The target was a DinB superfamily protein from Bacteroidota, possibly a single domain of it.

Target sequence (residues unprefixed): MKRPALERLAQILHQVPAQLSAFSSEEWNTPYGPGKWNKKQVIGHLIDSAVNNHQRFVRIQFEDTPVIRYAQEEWNQYSYHRLQNERLLLQTWIAHNTFLLALLQQIPEAALERTGIGGEGKPFTLAYIVDDYVDHMEHHLKQIL

Starting antibody Fv (heavy chain H:, light chain L:, each numbered sequentially): VH: EVQLVESGGGLIQPGGSLRLSCAASGLTDFFHYMHWVRQAPGKGLEWVSVLDYDGDTNYADSVKGRFTISRNNSKNTLYLQMNSLRAEDTAIYYCARIYNKMLDSWGQGTLVTVSS VL: DIQMTQSPSSVSASVGDRVTITCRASQGSGSRLAWYQQKPGKAPQLLIYAAKFLESGVPPRFSGSGSGTDFTLTITSLQPEDFASYYCQQRNAYYGFTFGGGTKVEIK

All structures and changes in binding were computed, and none was checked by measurement.

## Mutant 1

L:R32Y replaced a CDR-L1 arginine that packed against target Y128 and D131, formed a salt bridge with D135 and lay near the like-charged R8. The replacement was predicted to make the binder less potent. No reliable pose emerged. Losing a positive charge beside the target's aspartates probably outweighed any relief from R8.

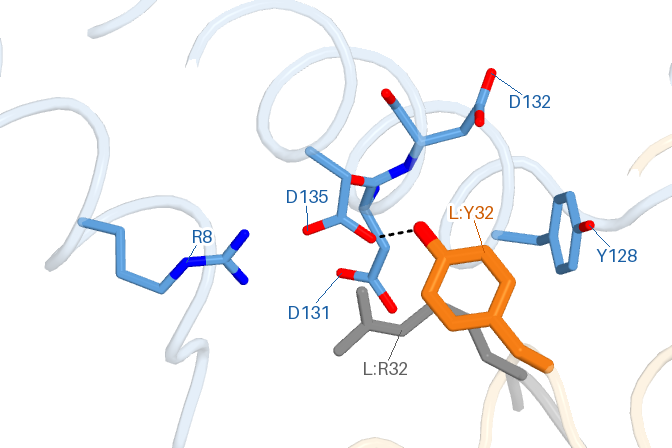
L:R32Y near target R8, Y128, D131, D132 and D135, with the old side chain gray, the new one orange and target residues blue. Only one of the repeated predictions is pictured each time, with dashes for its possible hydrogen bonds; the text follows the consensus of the predictions, so the two can differ.

## Mutant 2

H:K101N removed a CDR-H3 lysine that lay against Y128 and paired with D132. The computed verdict was a large loss in affinity. The complex could not be modelled with confidence; asparagine may have been too short to reach D132.

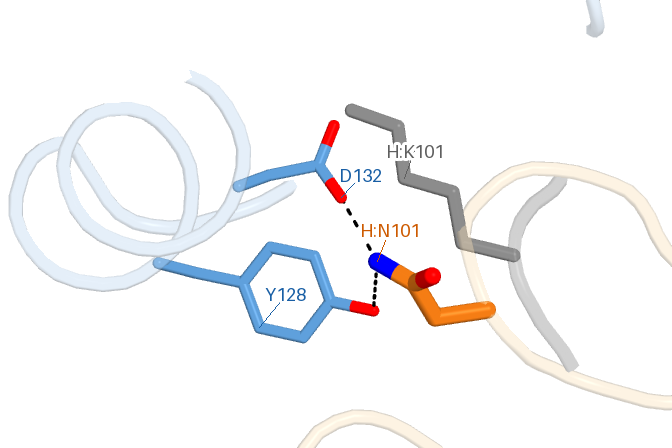
H:K101N with target Y128 and D132.

## Mutant 3

In H:F31W+H:D56W+L:S29D+L:Y95F, the old H:F31 rested on E73 and L:Y95 on H139, while H:D56 grazed Y32, K36 and Q143, and L:S29 grazed D131. The set was expected to lower affinity sharply. It gave no dependable pose, and no single replacement could be blamed.

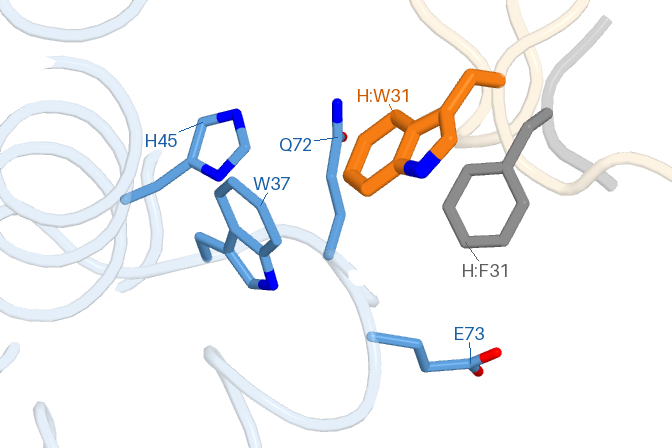
H:F31W laid onto the earlier pose, near target W37, H45, Q72 and E73.

## Mutant 4

H:G55R+L:S29N+L:S31L+L:Y49R altered three marginal contacts: H:G55 with K36, L:S29 with D131, and L:S31 with T125, Y128 and D131. The framework residue L:Y49 packed against K122 and F124 and hydrogen-bonded to the P123 backbone. Carrying all four, the binder was predicted to be much weaker than the running best. Its placement was uncertain. Arginines beside K36 and K122 could have been repelled, though neither was tested alone.

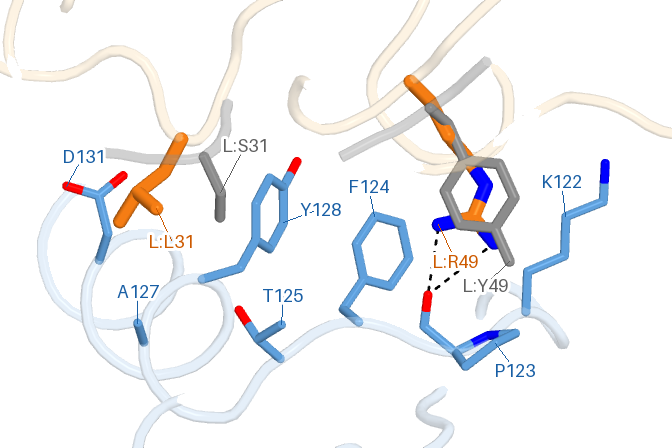
L:Y49R and L:S31L with target K122 through T125, A127, Y128 and D131.

## Mutant 5

H:N100Y was evaluated at a CDR-H3 position that touched E120. The modelled binder was about as tight as the running best, and the replacement was not kept. Tyrosine also leaned on E120, so its ring apparently added little.

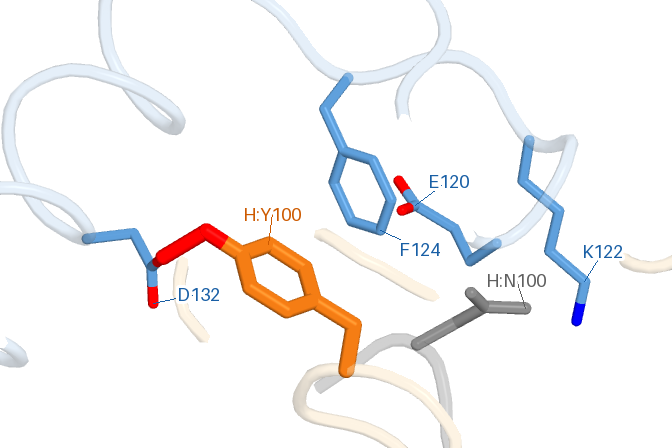
H:N100Y near target E120, K122, F124 and D132.

## Mutant 6

L:Y49K changed only the tyrosine that contacted K122, P123 and F124. It rendered the binder far less potent in the prediction. No trustworthy pose was found. Lysine probably gave up the ring's fit against F124 while bringing a like charge near K122.

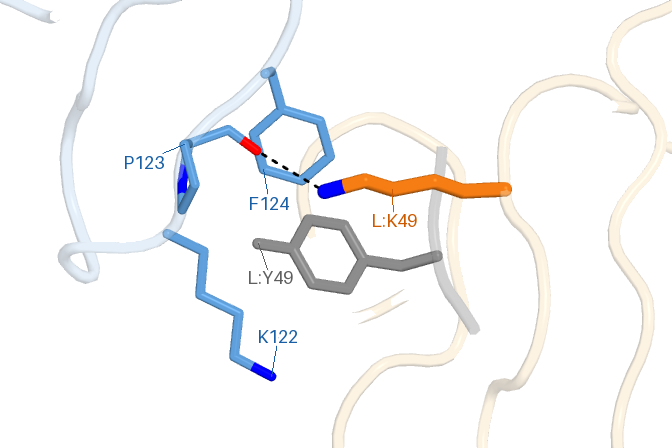
L:Y49K with target K122, P123 and F124.

## Mutant 7

L:R91N removed CDR-L3 salt bridges to D132 and D135. The prediction suggested no real difference in affinity, and the starting design remained the running best. Asparagine made no lasting contact, and the packing of H:K101 on D132 and L:Y95 on H139 lapsed. New contacts may have compensated: H:G55 with K36, H:Y99 with G119 and H:N100 with F124. L:R32 also no longer sat close to R8.

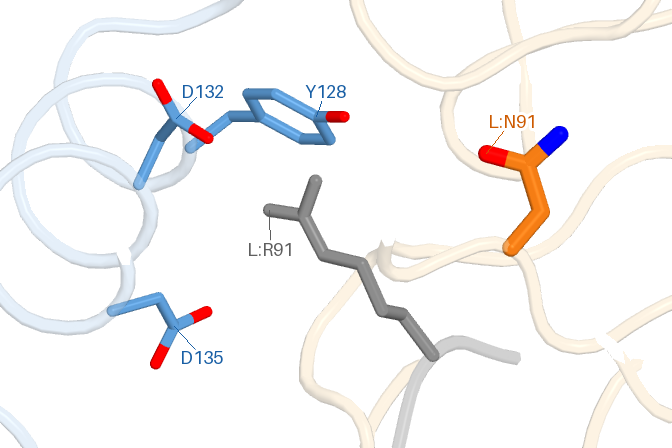
L:R91N with target Y128, D132 and D135.

## Mutant 8

L:G30W put tryptophan in place of a CDR-L1 glycine that only brushed D131. It was expected to lower affinity. The pose was unresolved, leaving the cause unclear, though the loop may have needed glycine's flexibility or small size.

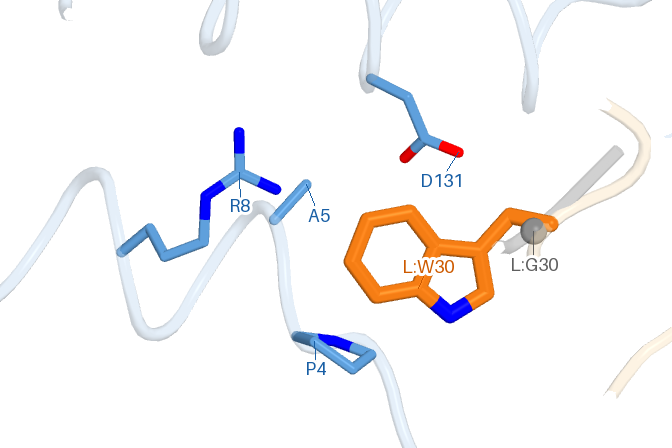
L:G30W near target P4, A5, R8 and D131.

## Mutant 9

H:Y33W+H:N100D+H:K101H+L:R32K changed a CDR-H1 tyrosine that skimmed H139, the asparagine on E120, and the basic residues paired with D132 and D135. With these, the binder was predicted to be much stronger, and it became the running best.

The pose shifted. H:D100 packed against F124 and Y128, hydrogen-bonded to Y128 and made a backbone hydrogen bond with K122. H:H101 lay on F124 and hydrogen-bonded to D132. L:K32 packed against Y128 and bridged both D132 and D135, without arginine's close approach to R8. H:W33 had no persistent contact.

Elsewhere, H:M102 and H:L103 gained backbone hydrogen bonds to K122 and E120, and H:D54 bonded to H139. The contacts of H:M102 with F124, L:R91 with D132 and L:Y94 with H136 were lost. The richer hydrogen bonding of CDR-H3 plausibly helped, but this mutant could not apportion credit.

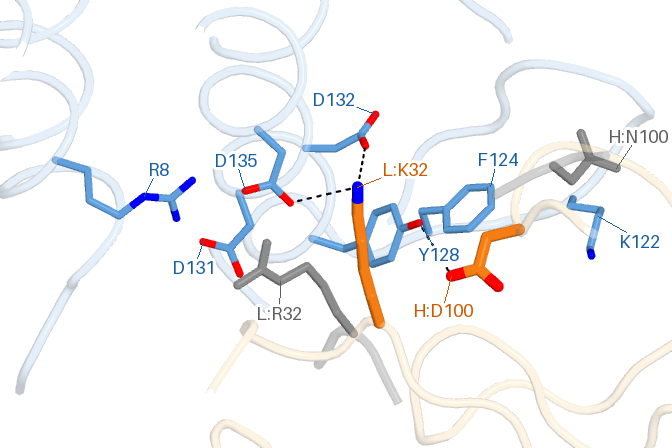
L:R32K and H:N100D with target R8, K122, F124, Y128, D131, D132 and D135.

## Mutant 10

H:L103P+L:A50K+L:K52N+L:Y94I was evaluated next. H:L103 had a backbone hydrogen bond to E120, L:A50 sat against F124 and Y128, and L:K52 paired with E113. L:Y94 lay along D135, E138, H139 and K142, bonding to the E138 and H139 backbone. The modelled binder was far looser than the running best. No credible pose remained. Proline's missing backbone NH, crowding at L:50, or the lost charge and hydroxyl could each have contributed.

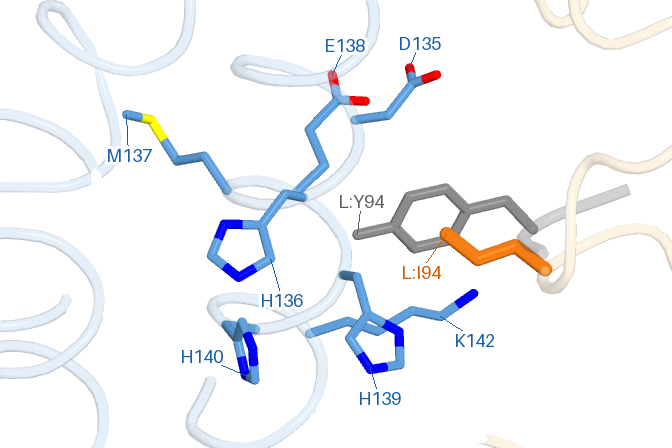
L:Y94I laid onto the earlier pose, beside target D135 through H140 and K142.

## Mutant 11

L:A50S added a hydroxyl to the CDR-L2 alanine nestled against F124 and Y128. It was predicted to make the binder much less potent. Serine touched only Y128, and L:Y94 lost contact with E138. This aromatic patch probably preferred a nonpolar methyl group.

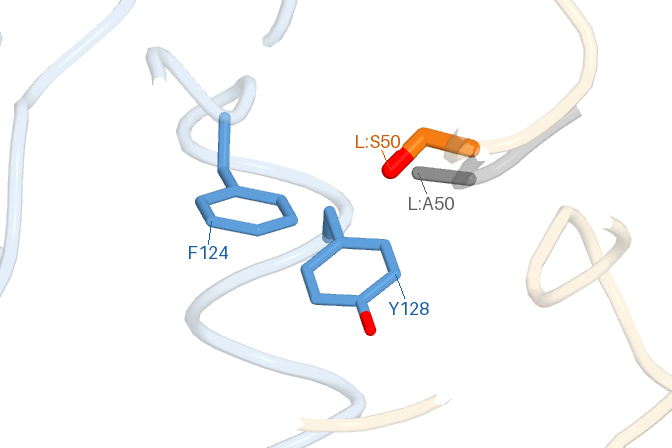
L:A50S with target F124 and Y128.

## Mutant 12

H:F30H+H:D100K+L:E55W+L:Y94K replaced a phenylalanine with no stable contact, the aspartate bonded to K122 and Y128, a glutamate paired with K122, and the tyrosine along D135 to K142. The computed result was a steep loss in affinity.

In a shifted pose, H:H30 touched E73, H:K100 paired with D132, L:W55 merely packed on K122, and L:K94 had no lasting partner. CDR-H3 repacked, H:M102 lost its bond to K122, and H:D56 lost a salt bridge with K36. The new contacts apparently could not offset these combined losses.

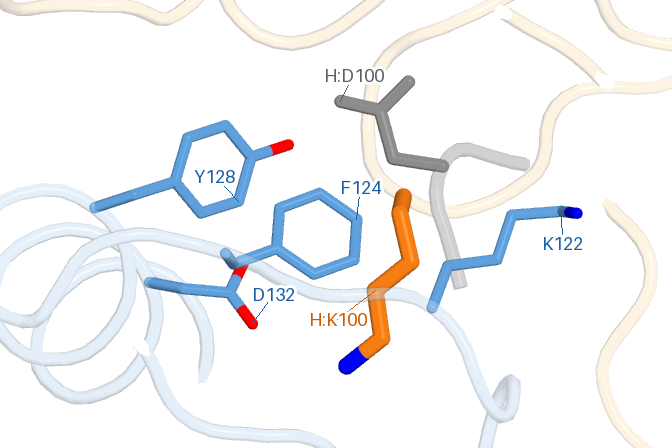
H:D100K with target K122, F124, Y128 and D132.

## Mutant 13

L:Y49H put a smaller ring where tyrosine contacted K122, P123 and F124. It was expected to lower affinity greatly. Yet histidine kept these contacts, including the hydrogen bond to P123, so local interactions did not explain the drop. Elsewhere, H:D100 lost its backbone bond to K122 and L:Y94 traded E138 for H136, hinting that tyrosine helped hold the whole pose.

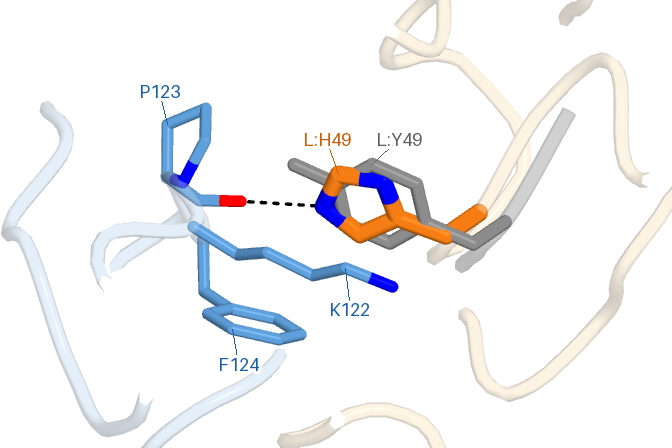
L:Y49H with target K122, P123 and F124.

## Mutant 14

L:S31Y enlarged a CDR-L1 serine that scarcely reached Y128 and D131. Carrying it, the binder was predicted to be stronger, and it became the running best. Tyrosine packed against A127, Y128 and D131, and H:G55 gained a backbone hydrogen bond to K36. The ring probably covered helix surface that serine had left open.

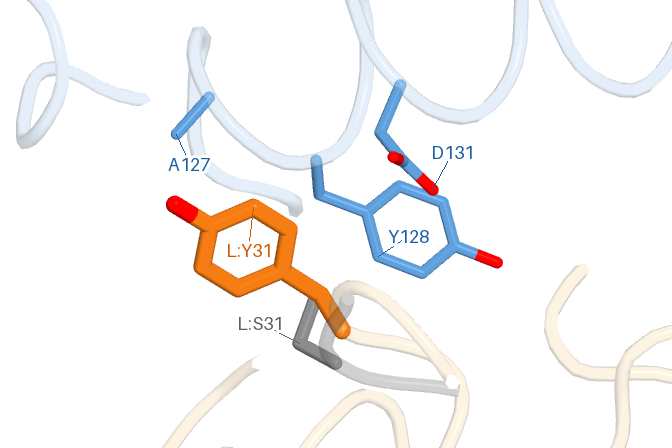
L:S31Y with target A127, Y128 and D131.

## Mutant 15

H:D100N restored the original asparagine in place of the aspartate that contacted K122, F124 and Y128. The modelled binder was much looser than the running best. Asparagine only grazed F124 and Y128, and both hydrogen bonds disappeared. Since the two side chains were similar in size, the carboxylate itself probably mattered in this background, as a stronger acceptor for the Y128 hydroxyl.

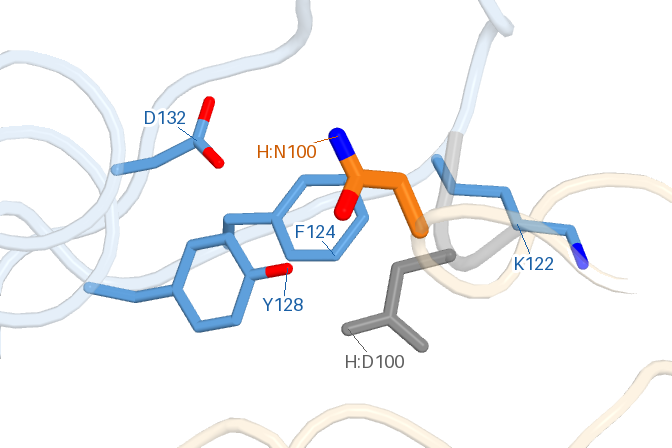
H:D100N with target K122, F124, Y128 and D132.

## Final design and target preferences

The overall best was mutant 14, carrying H:Y33W+H:N100D+H:K101H+L:S31Y+L:R32K. It had a confidently modelled interface and was predicted to bind far better than the starting design.

Final sequence: VH: EVQLVESGGGLIQPGGSLRLSCAASGLTDFFHWMHWVRQAPGKGLEWVSVLDYDGDTNYADSVKGRFTISRNNSKNTLYLQMNSLRAEDTAIYYCARIYDHMLDSWGQGTLVTVSS VL: DIQMTQSPSSVSASVGDRVTITCRASQGSGYKLAWYQQKPGKAPQLLIYAAKFLESGVPPRFSGSGSGTDFTLTITSLQPEDFASYYCQQRNAYYGFTFGGGTKVEIK

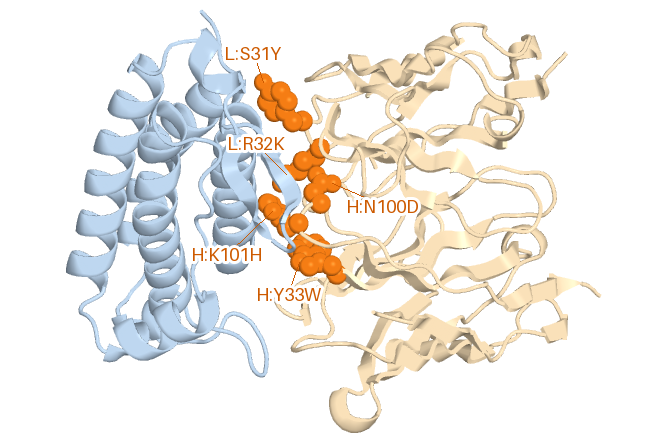
The final complex, with the target pale blue, the binder pale orange and side chains that differ from the start as orange spheres.

The predictions favored a close fit around target K122, F124 and Y128: aspartate at H:100, tyrosine at L:49, a small nonpolar alanine at L:50, and tyrosine at L:31 on the adjoining helix surface. The acidic D132 and D135 suited a positive charge at L:32 and a hydrogen-bond donor with enough reach at H:101; the best design used lysine and histidine. L:R91 appeared dispensable in the starting background.

The final model also used CDR-H3 backbone bonds to E120 and K122, L:F53 packing on T115 and P123 through T125, and salt bridges from L:K52 to E113, L:E55 to K122 and H:D56 to K36, though none was tested alone.

The predictions disfavored tyrosine at L:32, tryptophan at L:30, asparagine at H:101, and lysine or histidine at L:49. Around F124 and Y128, even the conservative L:A50S and H:D100N carried large predicted costs.